Editing a minibinder against an Actinoplanes anti-sigma factor antagonist

The target was an anti-sigma factor antagonist from Actinoplanes.

Target sequence: MTTAPQWSAHVTEEGDTNTVALTGELDLLVADELTQLLITRLDRPGTVRVIADLTAVTFLDSAALGSLIVAYRHAQETGERFTLANPTRPVRRILDISGVYDILTDAA

Starting binder sequence: SKLSDDEKLDLVLYADKYKKKYPVEEDDDEEELLKAVEEYPKTKDPYVFLEAYNKFLYMVSNPSKKISKKNEDYVLDILNDNSKEVLKELEAQ

Folding the sequences together gives this model.
């Protein structure tokens, strides 16, 4: 039996901030589940901010980036804050190429 | 070209939608990337652009794929120069 998952998530809740530590390869295969996870954290009562921690993310495609954007727009609509943190070098490059780094990290 | 913040987000979402219907060919290399990128100006088909855009993002994120700095800059220039026109066409549909 092989049980090594493509990706995983670990949620840490501290006050009104939920940090979702993502691990692995984020692509079209996991995009729907990733969206649902992030929306669920944003919709949790008392939540003001969700942080997607990308320290352990090794791959990101447009489908997974789309999941992050959906979460970002959901947060804007509900008055919450969604940001990315700690992109790895290849993930940072994707964010730069797509032009969304400043938007999703609040760097502006 | 100069995209607004919303346009940048929209372009990614169009690329996401396209990738879900037409996944990237994982065996493609730098030569296939260049061919795909150069096809958009010939056809002016926005879906040809999205295919090339998705191929570029896949290869940049994948550590097993190699793109020279010169070709990366070349591809980025073509994609950025055409992204506004592509968005206009996609939104008109």
């Amino acid at each position: 039996m092989t049980t090594a998952p493509q990706w995983s998530a670990h949620v840490t809740e501290e006050g009104d901030t939920n940090t979702v530590a993502l691990t692995g390869e984020l692509d079209l295969l996991v995009a729907d589940e990733l969206t649902q996870l992030l929306i669920t954290r944003l919709d949790r009562p008392g939540t003001v901010r969700v942080i997607a921690d990308l320290t352990a993310v090794t791959f990101l495609d447009s489908a997974a980036l789309g999941s992050l954007i959906v979460a970002y727009r959901h947060a804007q609509e509900t008055g919450e804050r969604f940001t990315l943190a700690n992109p790895t070098r290849p993930v940072r490059r994707i964010l730069d190429i797509s032009g969304v780094y400043d938007i999703l990290t609040d760097a502006a | 070209s100069k995209l607004s913040d919303d346009e940048k987000l929209d372009l990614v979402l169009y690329a996401d939608k396209y990738k879900k219907k037409y996944p990237v060919e994982e065996d493609d290399d730098e030569e296939e990337l260049l061919k795909a990128v150069e096809e958009y100006p010939k056809t002016k088909d926005p879906y040809v652009f999205l295919e090339a855009y998705n191929k570029f993002l896949y290869m940049v994120s994948n550590p097993s794929k190699k793109i020279s700095k010169k070709n990366e800059d070349y591809v980025l220039d073509i994609l950025n120069d055409n992204s506004k026109e592509v968005l206009k066409e996609l939104e008109a549909q």

All structures and binding effects here were predicted by computation, not measured.

The first mutant changed L to V at position 13, in the binder's first helix, where the leucine packed against the target's G66 and I69. Carrying this edit, the binder was probably weaker than its parent, the starting design. Valine only grazed the target's I69 and R73. Glycine has no side chain, so filling the space over G66 may take leucine's longer reach. The parent was kept.

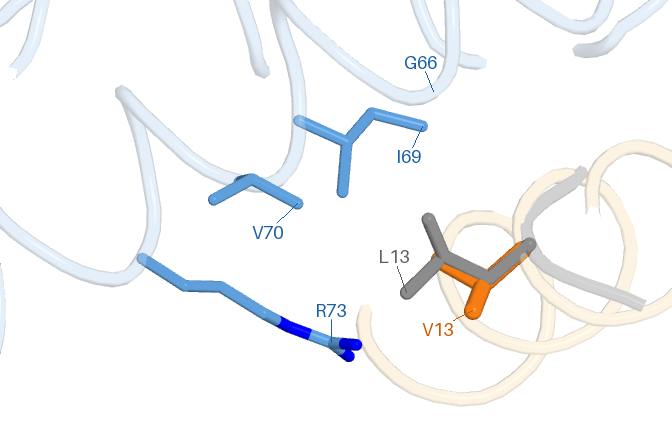
L to V at position 13 beside target G66, I69, V70 and R73, with the old side chain gray, the new one orange and target residues blue. The close-ups each come from a single predicted structure, whose polar contacts are dashed; a bond that most other predictions lack is treated as absent in the text.

Next came D to N at position 5, a first-helix residue resting on the target's I103. Predicted binding after the edit was on par with the parent's. Asparagine kept the contact, suggesting that the negative charge mattered little there. The edit was not retained.

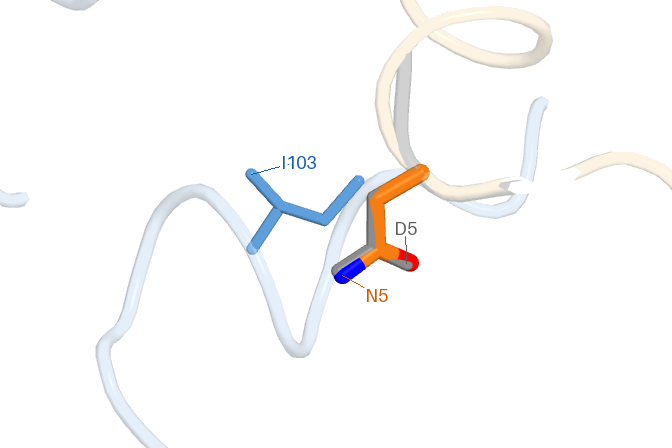
D to N at position 5, with target I103.

A double mutant combined K to M at position 8 with A to M at position 15, both in the first helix. K8 had lain against the target's G99 and I103, while A15 scarcely reached its S62. The pair came out as likely to bind about as tightly as the parent. Binder M8 traded I103 for S98, and M15 packed on S62 with a backbone hydrogen bond. These contacts brought no apparent net gain, and neither edit was kept.

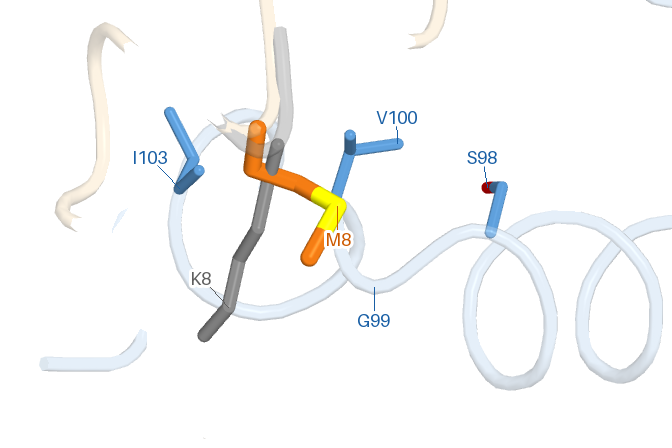
K to M at position 8, with target S98, G99, V100 and I103.

Position 8 was then changed alone, from K to L, replacing the lysine that touched the target's G99 and I103. The substitution was predicted to reduce affinity. Leucine held only G99, and binder K19 and Y58 lost packing elsewhere. Losing I103 was a doubtful explanation, since methionine had lost it too. The branched leucine may have shifted how the binder sat. The parent stood.

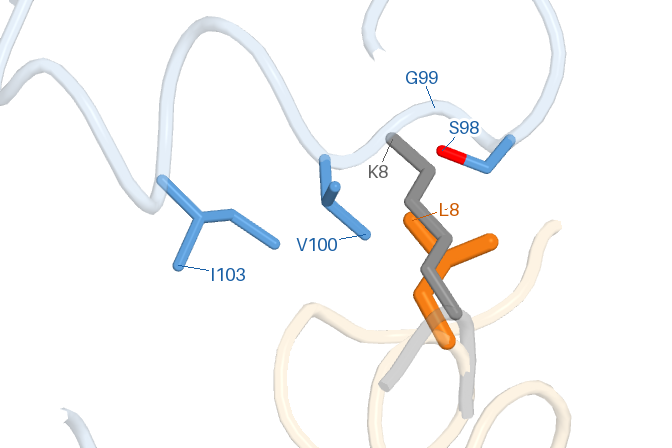
K to L at position 8, with target S98, G99, V100 and I103.

Another mutant changed A to W at position 15, where alanine made only glancing contact with the target's S62. With this edit, the binder was probably far weaker than the parent. Tryptophan pressed on the target's S62 and S98, and binder K19 stopped packing on target D61. A site that had accommodated flexible methionine was perhaps too cramped for a rigid double ring. The edit was dropped.

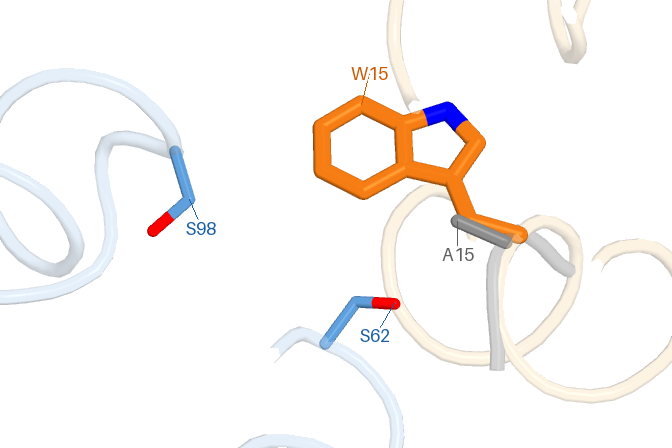
A to W at position 15, with target S62 and S98.

Further along the first helix came K to R at position 19. The lysine packed on the target's L28 and D61 and formed a salt bridge with the latter. Modelled binding afterward matched the parent's. Arginine preserved the bridge and packed on L28 and A63, so either positive side chain seemed to serve. The parent was unchanged.

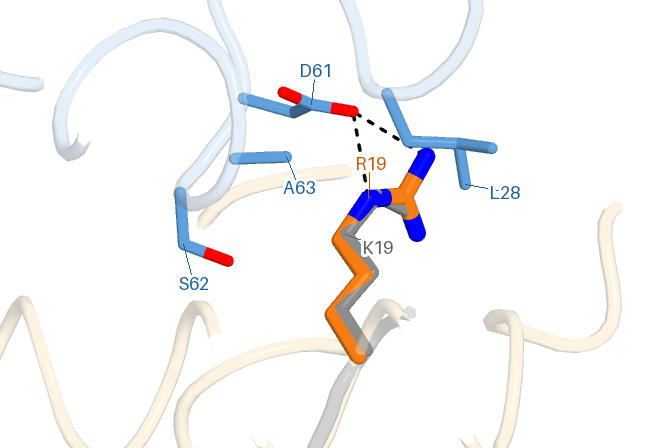
K to R at position 19, with target L28, D61, S62 and A63.

In the binder's third helix, Y to F at position 53 replaced a tyrosine that just brushed the target's S98. The computed outcome was a binder about level with the parent. Phenylalanine packed on S98, and the missing hydroxyl appeared dispensable. The edit was not adopted.

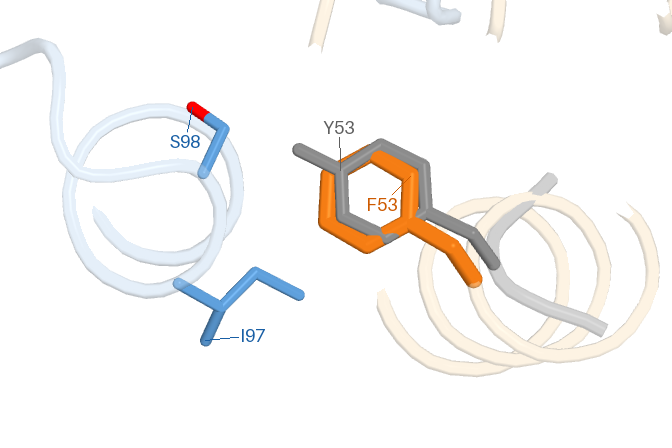
Y to F at position 53, with target I97 and S98.

The next mutant paired L to T at position 9 with L to E at position 57. Binder L9 sat among the target's I69, Y72, R73, V100 and I103, and L57, in the third helix, lay on its I94 and I97. Together the substitutions were predicted to reduce affinity sharply. T9 kept only the I69 packing and hydrogen-bonded to R73, while binder D6 lost its salt bridge to that arginine. E57 stayed on both isoleucines, hydrogen-bonded to the target's S62 backbone and met its D61. Lost hydrophobic packing and a carboxylate beside an aspartate were both plausible costs, but could not be separated. Both edits were discarded.

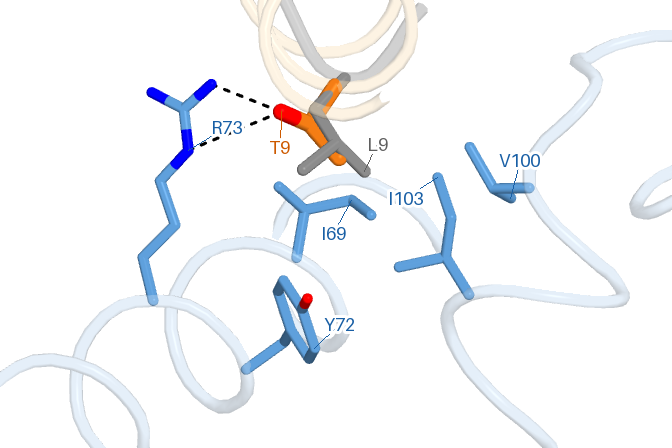
L to T at position 9, with target I69, Y72, R73, V100 and I103.

Then came D to E at position 16, where the first-helix aspartate lay over the target's A63 and G66. Carrying this edit, the binder probably bound no differently from the parent. Glutamate also reached the target's S62, but the acid still had no salt-bridge partner, which may be why length made little difference. The parent stayed.

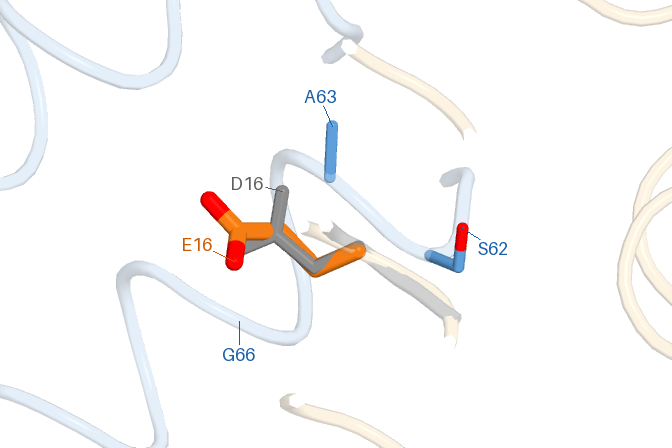
D to E at position 16, with target S62, A63 and G66.

F to H at position 56 altered a third-helix ring that rested on the target's I97. Binding was expected to remain comparable to the parent's. Histidine held the same contact, suggesting that a smaller, more polar ring sufficed. It was not carried forward.

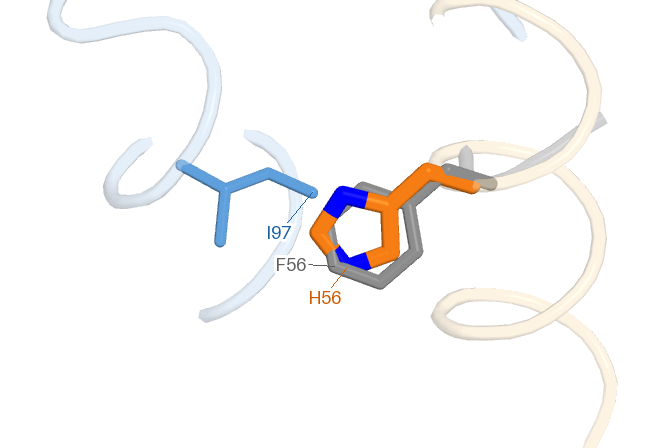
F to H at position 56, with target I97.

Also in the third helix was S to Q at position 61. The serine touched the target's F59 and I94 and hydrogen-bonded to its L60 backbone. The prediction was a tighter binder than the parent. Glutamine retained those interactions and added packing on the target's L60 and P90, while binder K20 gained contact with target A63. The longer side chain probably filled more of the site while still satisfying the backbone. This mutant became the parent.

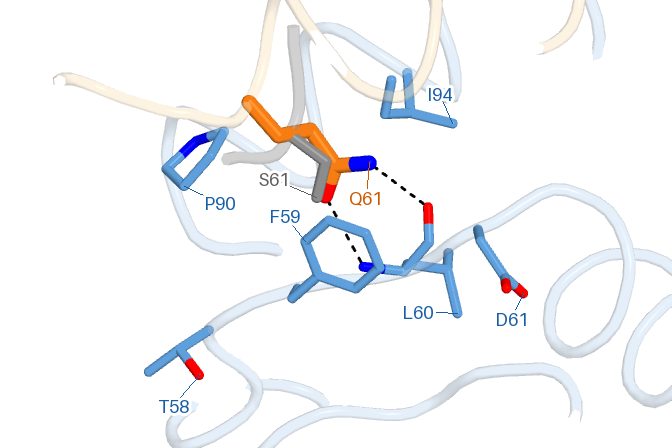
S to Q at position 61, with target T58, F59, L60, D61, P90 and I94.

On that parent, D to Q at position 16 replaced the aspartate over the target's A63 and G66. The substitution was modelled as neutral for affinity. Glutamine kept both contacts and hydrogen-bonded to the A63 backbone, while binder K20 lost its contact with A63. Removing the charge was apparently not enough to help, and the edit was set aside.

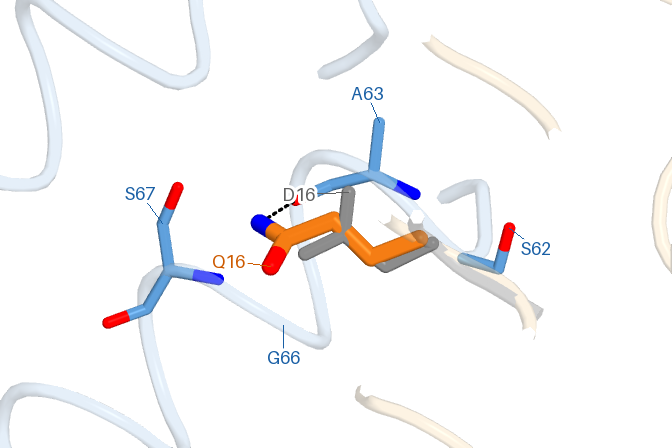
D to Q at position 16, with target S62, A63, G66 and S67.

The following mutant changed K to S at position 8, shortening the side chain that lay on the target's G99 and I103. With serine there, the binder was probably as strong as the parent. It only skimmed the target's S98, G99 and V100. The lysine's packing thus seemed dispensable, leaving the earlier leucine result unexplained by contacts at this position. The parent was retained.

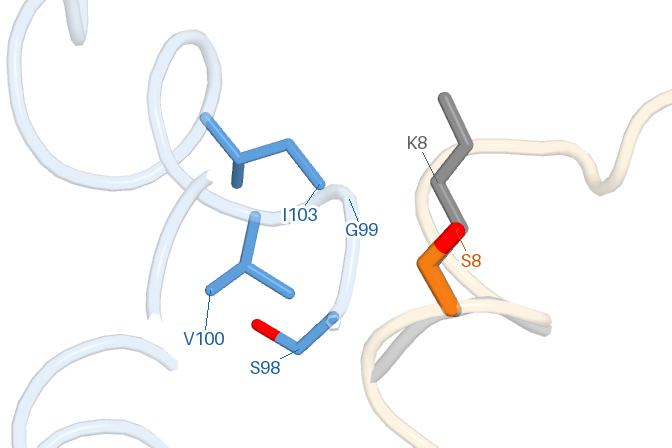
K to S at position 8, with target S98, G99, V100 and I103.

L to V at position 9 was then combined with N to E at position 54. Binder L9 occupied the target's patch of I69, Y72, R73, V100 and I103, and third-helix N54 hydrogen-bonded to its S62. Predicted binding was much worse than the parent's. V9 no longer reached Y72 or V100, and binder L13 slipped off target G66, whereas E54 kept the hydrogen bond. An underfilled patch was a reasonable suspect, although the new charge could also have contributed. Neither edit was kept.

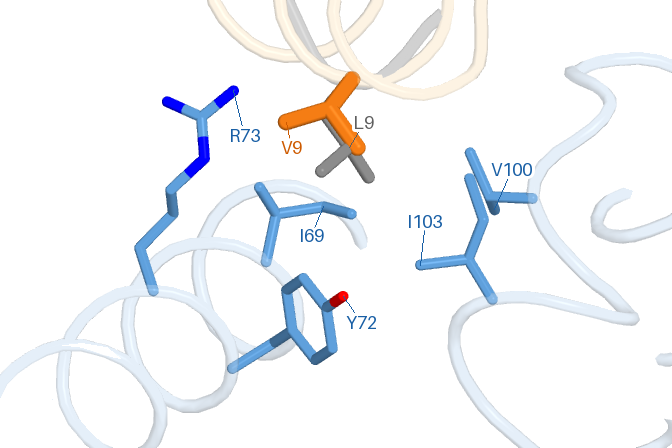
L to V at position 9, with target I69, Y72, R73, V100 and I103.

Another pair was L to F at position 9, in that same patch, and Q to W at position 61, where glutamine touched the target's F59, L60, P90 and I94 and bonded to the L60 backbone. The computed result was a far looser binder than the parent. F9 kept leucine's contacts and added target L104. W61 held only F59 and I94, without the hydrogen bond, and binder D16 and K19 lost packing. Either bulky ring might have pushed the binder out of position. The parent stood.

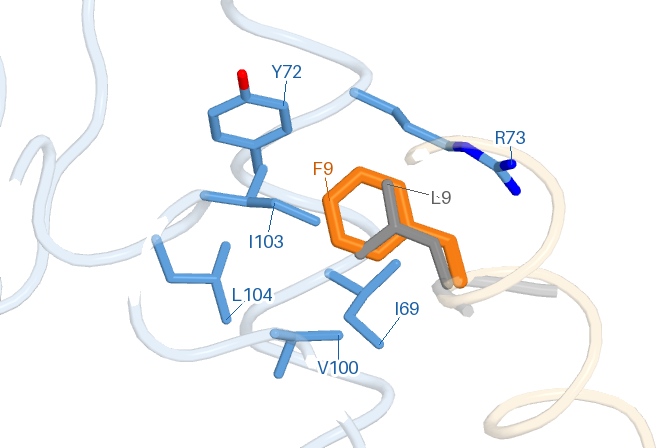
L to F at position 9, with target I69, Y72, R73, V100, I103 and L104.

D to A at position 16 was paired with K to R at position 19. D16 covered the target's A63 and G66, and K19 touched its L28 and bridged to its D61. The substitutions were predicted to enhance affinity. A16 touched only A63, while R19 packed on L28 and A63 and kept the salt bridge. Arginine alone had been neutral on the earlier parent, so alanine or the combination probably mattered. A small, helix-favoring residue may have made room for arginine, though the contacts did not settle this. Both edits were kept.

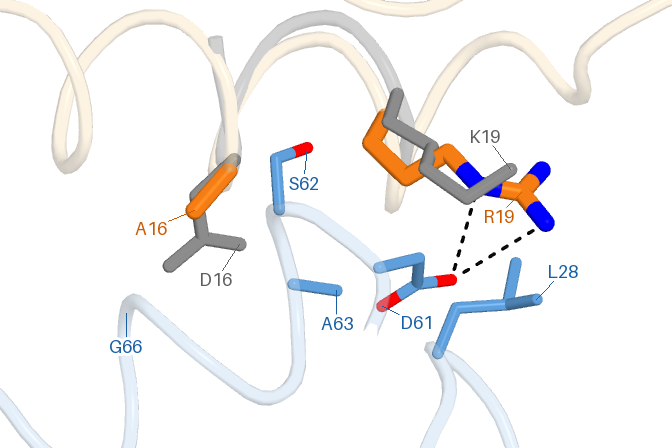
D to A at position 16 and K to R at position 19, with target L28, D61, S62, A63 and G66.

That mutant was the best overall and was predicted to bind better than the start, with a confidently modelled interface. It carried A16, R19 and Q61.

Final binder sequence: SKLSDDEKLDLVLYAAKYRKKYPVEEDDDEEELLKAVEEYPKTKDPYVFLEAYNKFLYMVQNPSKKISKKNEDYVLDILNDNSKEVLKELEAQ

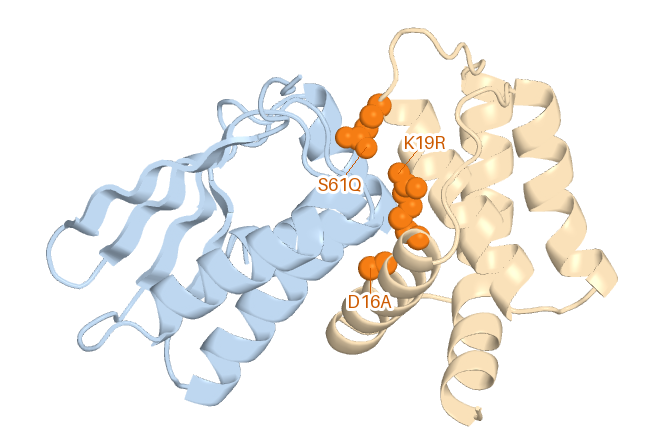
The final complex, with the target pale blue, the binder pale orange and side chains that differ from the start as orange spheres.

For this target, the predictions favored a hydrophobic center with polar contacts around it. Binder L9 and L13 covered the surface around target I69, and binder L57 covered target I94 and I97. Leucine seemed the safest choice at each, although positions 9 and 57 were changed only in pairs. Position 61 favored glutamine, long enough to reach target P90 and able to hydrogen-bond to the L60 backbone. Position 19 suited a positive side chain facing target D61, best as arginine alongside alanine at 16. Salt bridges from binder D6 and D10 to target R73, K20 to target D32 and E72 to target R93 were present in the final design but never directly edited.

Binder positions 5, 53 and 56 tolerated conservative changes, and position 8 accepted serine. The predictions argued against valine at 13, leucine at 8 and tryptophan at 15. They also disfavored the pairs that shrank or enlarged L9 while adding an acid at 54 or 57 or tryptophan at 61.